# Designing a nanobody against HypC

The target is the hydrogenase maturation factor HypC from Pseudomonadota.

Target sequence: MCLAVPARVTDLLPDAMARVDVGGIGKTVSVALVEDLAVGDYVILHVGHALARLDPEEAEKTLALIQEMADLGAEEAAAGEPGAS

Starting nanobody, numbered sequentially rather than by an antibody scheme: QVQLVESGGGLVQAGGSLRLSCAASGFTLSTYNAAWYRQAPGKEREWVAAILVLGGETRYADSVKGRFTISRDNAKNTVYLQMNSLKPEDTAVYYCNVDEFTEDYLGPDYWGQGTQVTVSA

The predicted pose of the binder on its target:
């Protein structure tokens, strides 16, 4: 469904703002669209807004899948992709 | 190469006003969330205000609501913080922060060097 990298809430701020960590990089985002957000929760971002909270287990599976796809891409580049002929 | 340069700080009496500027180069601010933070002596840095990329919506910490206004001038590629009715408690180094939010590319957030605001009683 969504290919965005999950972001982890690291700090809650006033007026429905938060700090999040995306791949080790901090961002300041609006969380006004997501209720009951807590530090440690995962969210999906779109243009500076959190759109939805993810279950932690689901977020971790998504991150693992993204890593696996990156690994497969690197293996294909190193091996030379056969068969576009 | 992204650069953020804050200016407009200084010494002002309580009840006075200052306008801080954050001029950006190397990118277009209109596609970024921008924020102001401040750090008072002996305290942790705190978030003050933000202007969001979507809709140009503004957000404020409770301590500054009604007194501070964040705005953006896209023609000058600059974010402003208009600070009115200043109090000694507003004394701090003020920092500009911007965040890149493209779904295809997530870059680091960027910070300016800070500008000192001192409000005397």
């Amino acid at each position: 469904m969504c290919l965005a990298v999950p972001a982890r809430v690291t700090d809650l701020l006033p007026d429905a703002m938060a700090r999040v960590d995306v791949g080790g990089i901090g961002k300041t985002v609006s969380v006004a669209l997501v209720e009951d957000l807590a530090v440690g929760d995962y969210v999906i971002l779109h243009v500076g807004h959190a759109l939805a909270r993810l279950d932690p287990e689901e977020a971790e599976k998504t991150l693992a899948l993204i890593q696996e796809m990156a690994d497969l891409g690197a293996e294909e580049a190193a091996a030379g992709e056969p068969g576009a002929s | 190469q992204v650069q953020l340069v804050e200016s407009g700080g200084g010494l002002v009496q309580a009840g006075g006003s200052l306008r801080l500027s954050c001029a950006a180069s190397g990118f277009t601010l209109s596609t970024y969330n921008a924020a102001w933070y401040r750090q008072a002596p002996g305290k942790e840095r705190e978030w003050v205000a933000a202007i969001l990329v979507l809709g140009g919506e503004t957000r404020y910490a409770d301590s500054v609501k009604g007194r501070f206004t964040i705005s953006r001038d896209n023609a000058k590629n600059t974010v402003y913080l208009q600070m009115n009715s200043l109090k000694p408690e507003d004394t701090a180094v003020y920092y500009c922060n911007v965040d890149e939010f493209t779904e295809d590319y997530l870059g680091p957030d960027y910070w300016g060097q800070g500008t000192q605001v001192t409000v005397s009683a």

All structures and binding effects described here are predicted by computation, and none has been measured in the laboratory.

## The contacts with target D15 and K27

The first design makes two changes in the binder, R59E and D99V. In CDR2, R59 lies against target D15 and M17, while in CDR3, D99 rests on target K27 and hydrogen-bonds to the backbone of T28. The resulting complex is likely far looser than the starting one, which remains our template. No reliable binding pose emerges, so we can only infer why: glutamate may repel D15, and valine cannot supply a side-chain hydrogen bond. Either change could be responsible.

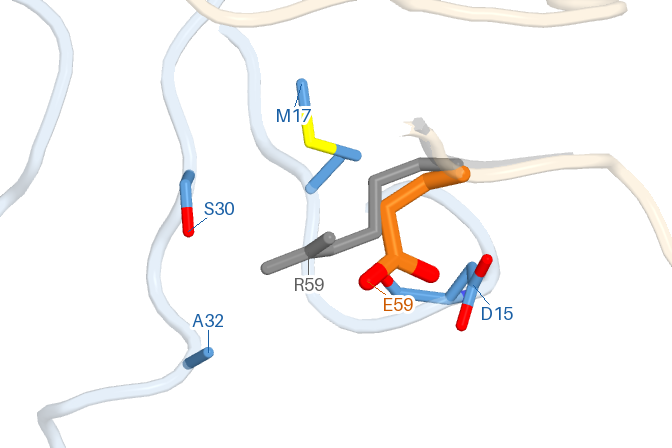
R59E near target D15, M17, S30 and A32, with the old side chain gray, the new one orange and the target's residues blue. In every panel, a dashed line is a polar contact in that particular model; the text goes by what most predictions agree on, which may be fewer bonds.

Next comes E100Q, at a CDR3 residue that hydrogen-bonds to target K27 through its own backbone. Here, predicted binding stays about where it was, and the template stands. Glutamine keeps the bond, and binder Y105 picks up a contact with target V22. A main-chain interaction plausibly has little need of the side chain's charge.

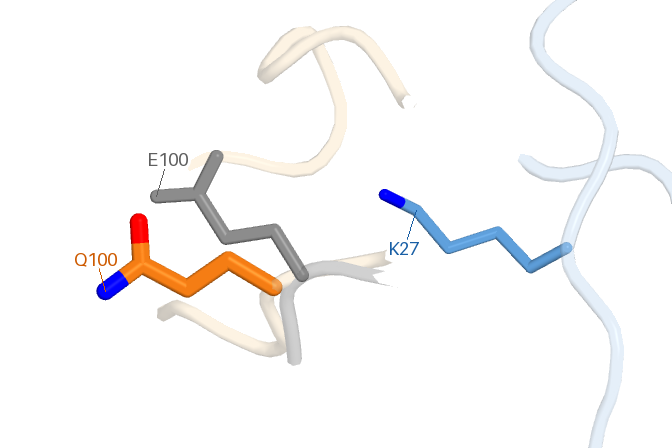
E100Q beside target K27.

The following design pairs R59H, over target D15 and M17, with F101A, at a CDR3 phenylalanine that contacts target K27, V29, V47 and G48. Once these changes are made, the binder should grip the target more tightly, and this becomes the template.

H59 keeps the arginine's packing and adds a hydrogen bond to D15, while A101 retains only V47. Elsewhere, binder A35 meets target T28, N97 bonds to target R19, and D109 settles against target G26. The contacts of binder L52 with M17, L106 with V22 and G107 with K27 disappear. A smaller residue at 101 may let CDR3 reseat, but we cannot separate that from the histidine's contribution.

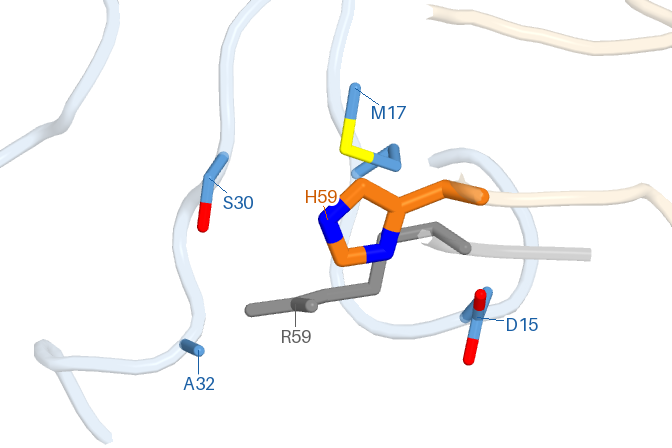
R59H with target D15, M17, S30 and A32.

## CDR3 and the neighbouring CDR1

N97T and A101L replace the asparagine bonded to target R19 and the alanine resting on target V47. When they are introduced into the template, predicted binding is greatly weakened, and neither is kept. The binder can no longer be placed with confidence. Threonine may be too short to reach R19, or leucine may crowd the loop in its present position.

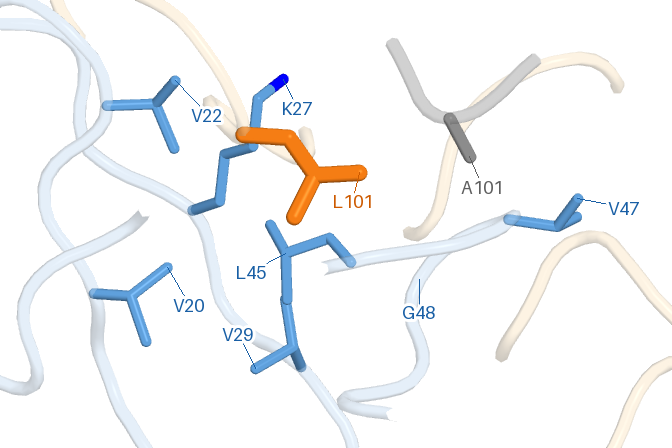
A101L among target residues including K27, V29, V47 and G48.

D104S changes a CDR3 residue that has no persistent contact with the target. If tested, it should come out behind the template, so it is set aside. Serine makes no lasting contact either, and binder A35 loses its packing against target T28. The local contacts do not explain the drop.

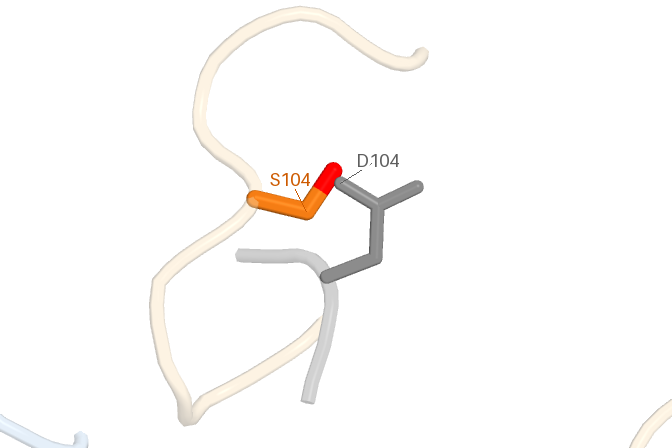
D104S, with no target residue near enough to be drawn.

In CDR1, N33D puts a charge on a residue that only grazes target T28 and G48. This variant's engagement with the target likely remains steady, and the template is unchanged. D33 is just as peripheral as the asparagine. Binder D99 gains a salt bridge to target K27, a reminder that an extra interaction in a model need not bring a net benefit.

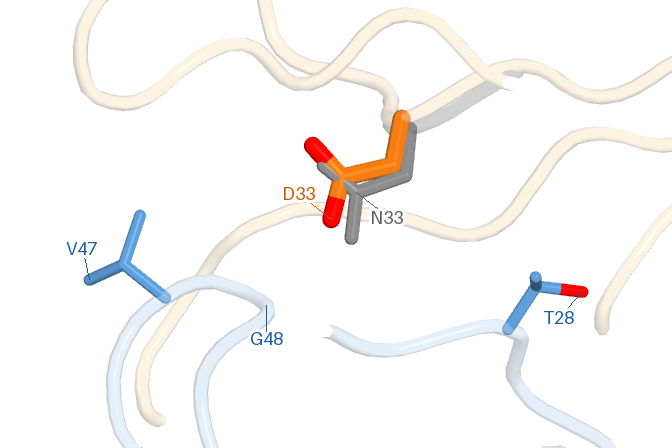
N33D near target T28, V47 and G48.

Back in CDR3, A101F restores the ring beside target V47, and P108G replaces a proline that brushes target I25. The complex bearing both is likely much looser than the template's, with no dependable pose, and the pair is dropped. The starting nanobody docks with F101, so the ring is not forbidden in itself. It may fit poorly in this background, or glycine may leave the loop too flexible.

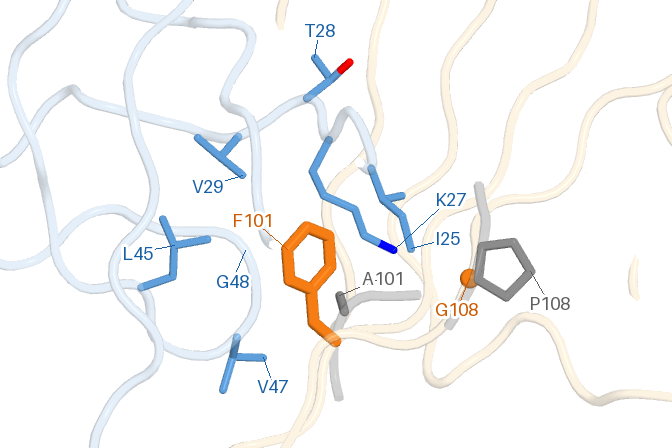
A101F and P108G with target residues including I25, K27, V29 and V47.

## CDR3 along target R19 to T28

The next design combines N97V, D99W and L106R. In the template, N97 bonds to target R19, D99 engages target K27 and the T28 backbone, and L106 lightly touches target V5, V22 and I25. With this combination, modelled binding gets far worse, and the template stays. There is no trustworthy complex to inspect. Losing the polar groups at 97 and 99 is a plausible cause, as is forcing in a tryptophan or bringing arginine to a nonpolar patch.

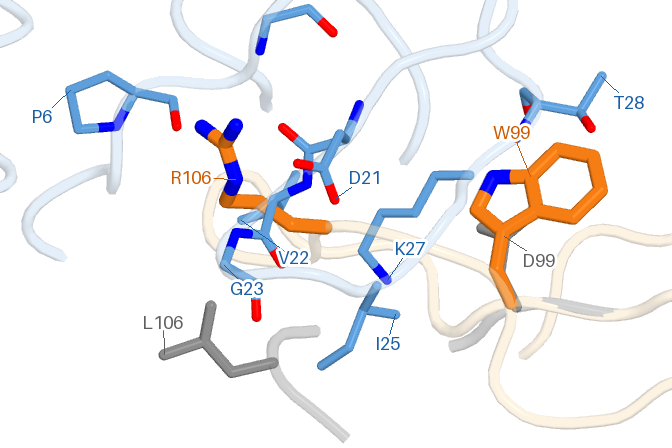
D99W and L106R near target residues including V22, I25, K27 and T28.

Now take Y105L with D109I. Y105 lies against target V5 and K27, with its backbone bonded to K27, while D109 forms a salt bridge with target R19 and contacts I25 and G26. With both changes made, the binder is expected to hold the target more loosely, so neither carries forward.

L105 only skims V5, and I109 keeps just I25. Binder Y37 gains a bond to R19 and L106 meets V22, but N97 lets go of R19, A35 loses T28, and D99 loses its bond to the T28 backbone. Removing the acidic partner of R19 is a likely cost, although the missing tyrosine may matter too.

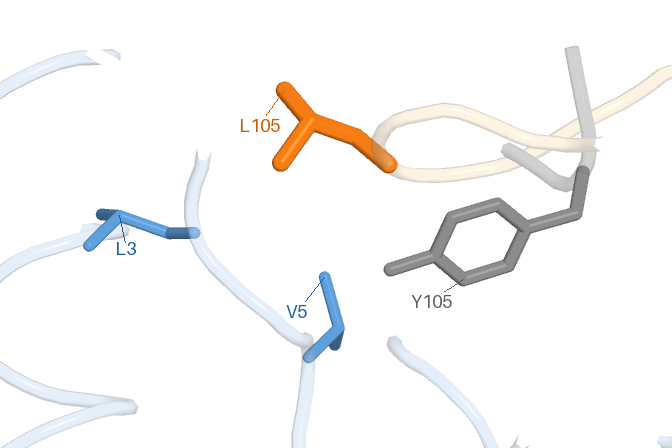
Y105L beside target L3 and V5.

Another design brings back N33D and D104S together with D109E. N33 sits at the edge of target T28 and G48, D104 has no stable partner, and D109 pairs with target R19 beside I25 and G26. When all three enter the template, predicted binding is improved, and this design takes its place.

E109 keeps the salt bridge and the G26 packing, gives up I25, and adds a hydrogen bond to the G26 backbone. Binder E57 now bonds to target H49, while the A35 contact with T28 and the N97 bond to R19 are lost. D33 and S104 stay peripheral. Since N33D alone is neutral and D104S alone is unfavorable, glutamate's longer reach is an attractive explanation, but D109E is not isolated and the changes may cooperate.

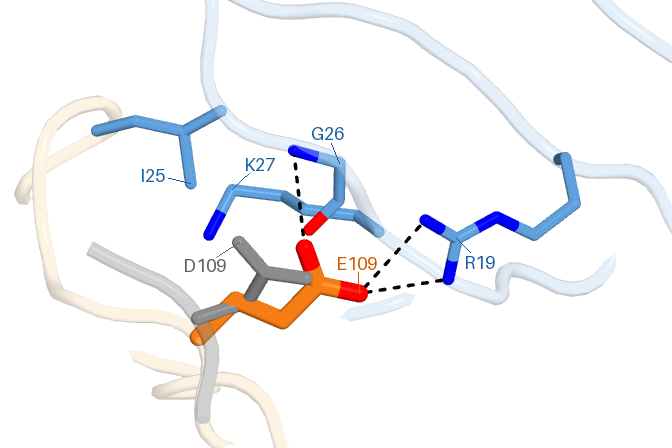
D109E with target R19, I25, G26 and K27.

## The loops facing target H46 to H49

E103K reverses the charge of a CDR3 residue in glancing contact with target H46. Put to the test, it should fall far behind the template, and E103 is retained. No convincing pose is found. So slight a contact hardly explains so large an effect, though the acid may help shape the loop or suit the local electrostatics.

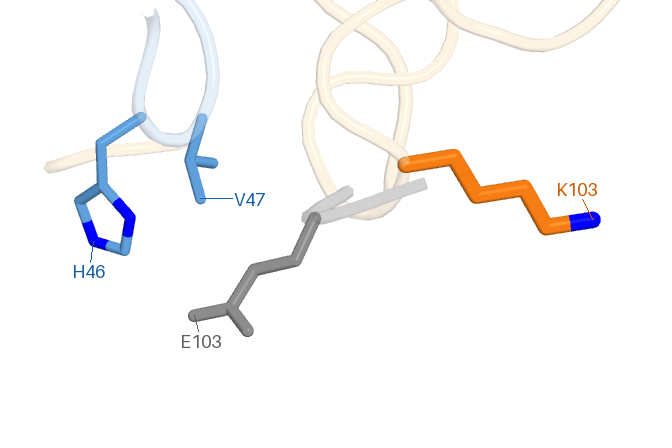
E103K near target H46 and V47.

L52Y, A101Y and T102W introduce aromatic rings together. L52, in CDR2, leans on target H49, while A101 and T102 only just reach target V47 in this template. The complex is likely far looser with these changes, and they are discarded. The binder has no well-defined placement, perhaps because this surface lacks room for so much bulk, though we cannot single out one ring.

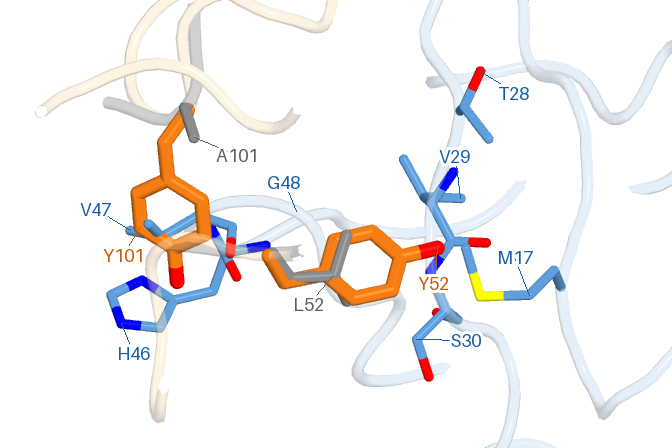
L52Y and A101Y with target residues including M17, V29, V47 and G48.

Then come D33E, A101F and Y105F. D33 grazes target T28 and G48, A101 brushes target V47, and Y105 now rests against target A4 and L45. For this set, computed binding gets much worse, leaving the template in place. Without a credible pose, the longer acid and the missing hydroxyl both remain suspects. Enlarging residue 101 again accompanies a large loss, but always alongside other changes.

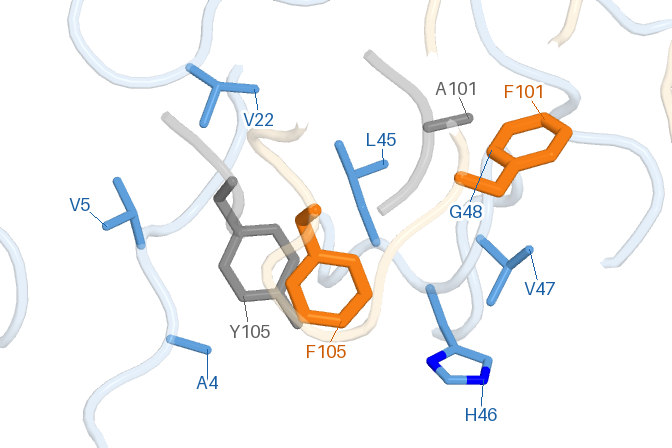
Y105F and A101F near target residues including A4, V5, L45 and V47.

L52Q puts a polar side chain in place of the leucine against target H49. Once it is made, the binder should grip about as tightly as the template does, and leucine stays. Q52 hydrogen-bonds to H49 and to the backbone of target G48, and the backbone of binder Y105 regains its bond to target K27. The new bonds may simply offset the lost packing and the cost of stripping water from an amide.

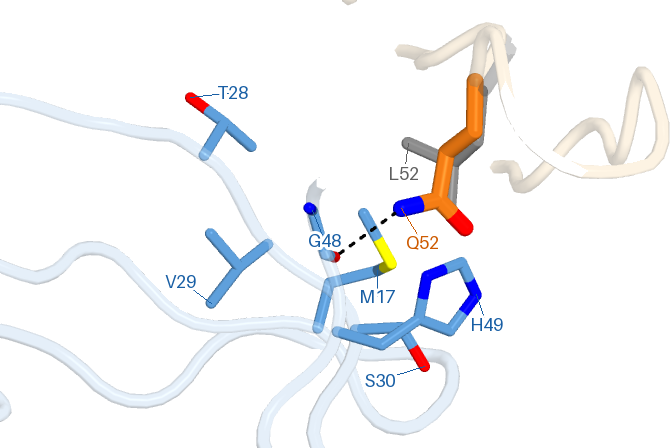
L52Q with target residues including G48 and H49.

## Around target K27 and T28

A35I places a larger, branched side chain at a CDR1 position that scarcely contacts target T28. When it is introduced, predicted binding is severely weakened, so alanine is kept. The model yields no reliable complex. This loss belongs to a single change, and the likely reason is steric: isoleucine may hold the target strand away or disturb the nanobody's own packing.

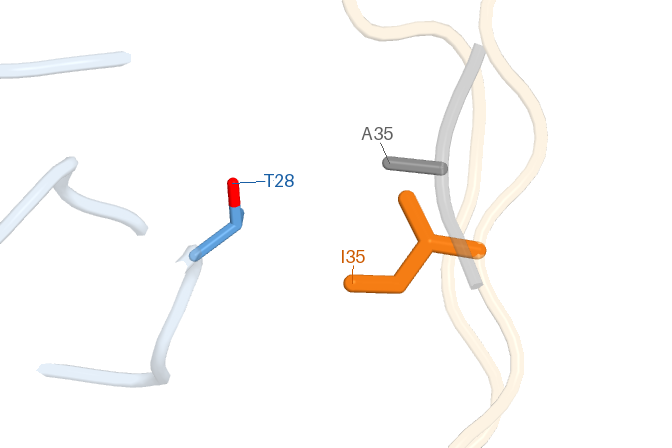
A35I beside target T28.

E100D shortens the acidic residue whose backbone bonds to target K27. If tested, it should come out ahead of the template, and it becomes the new one. The backbone bond persists and no new contact appears, so the contacts do not account for the gain. Given that glutamine makes no difference here in the starting design, side-chain length may matter more than charge, perhaps through the shape of the loop.

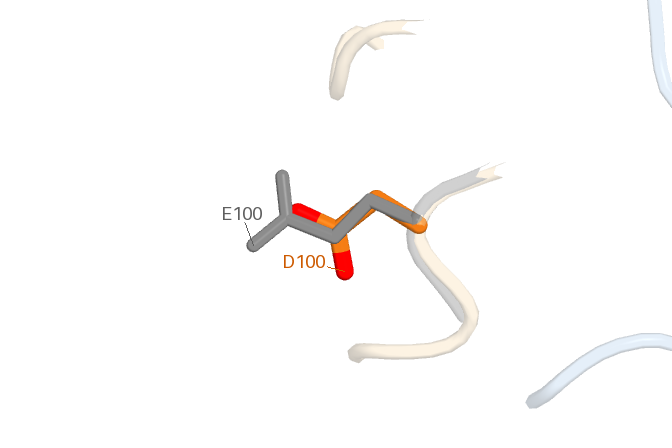
E100D, shown without target residues.

D33E, L52S and E103R are then made together. D33 lies at the fringe of target T28, V47 and G48, L52 contacts target H49, and E103 now sits against target H46. This variant's engagement with the target likely fades sharply, and the template is retained. No pose can be assigned with confidence. Charge reversal at 103 is a reasonable suspect, given E103K, although the longer acid at 33 and the small serine at 52 may contribute.

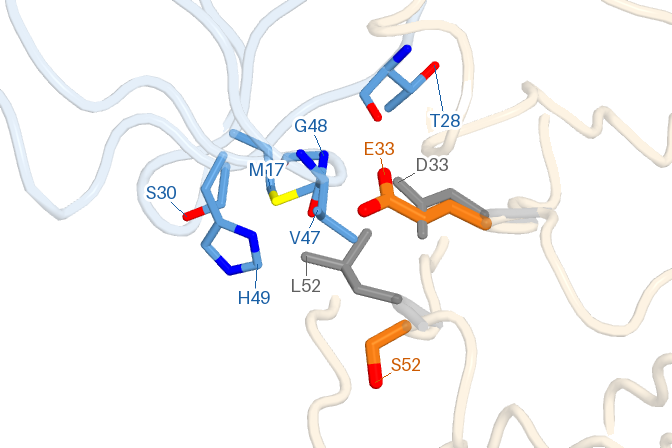
L52S and D33E near target residues including T28, V47, G48 and H49.

## What HypC wants from a binder

The best design carries N33D, R59H, E100D, F101A, D104S and D109E. It is predicted to bind far better than the starting nanobody, with moderate confidence in the modelled interface.

Final sequence: QVQLVESGGGLVQAGGSLRLSCAASGFTLSTYDAAWYRQAPGKEREWVAAILVLGGETHYADSVKGRFTISRDNAKNTVYLQMNSLKPEDTAVYYCNVDDATESYLGPEYWGQGTQVTVSA

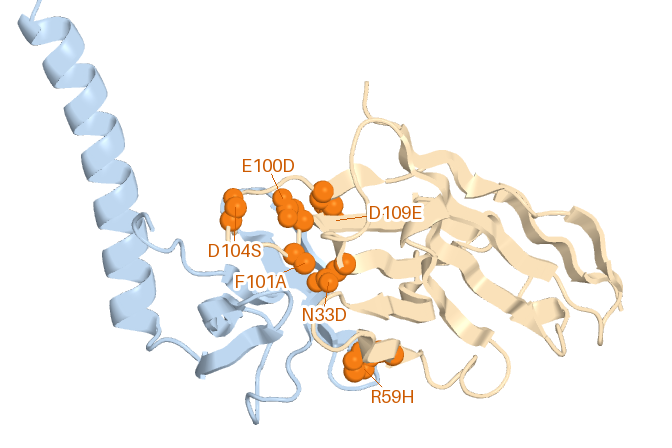
The whole final complex, with the target pale blue, the binder pale orange and the side chains that differ from the start as orange spheres.

The predictions favor polar partners along the target strand from G26 to T28. Binder Y37 and N97 hydrogen-bond to T28, D99 bonds to its backbone, and the main chain of D100 bonds to K27, with aspartate preferred over glutamate at that position. At 109 the favored designs carry an acid to pair with target R19, and glutamate also reaches the G26 backbone. Binder R45 lies close to R19 as well, leaving a possible repulsion.

Around target L13 to M17, the modelled interface combines aromatic packing with polar recognition. Binder W47 covers L13, P14 and M17, while H59, the backbone of Y60 and the positive charge of K65 converge on D15. On the H46 to H49 stretch, binder L52 and L54 supply nonpolar contact, E57 bonds to H49, and E103 meets H46. Glutamine serves about as well as leucine at 52. Binder Y105 adds an aromatic contact with target A4 and V5.

The predictions also favor keeping alanine at 35 and avoiding a positive residue at 103, each supported by a single change. With less certainty, because the changes come in groups, they favor a small residue at 101 and disfavor an acid at 59 or hydrophobic replacements at 97, 99 and 109. Even a position that hardly touches HypC can have strict preferences for size or charge.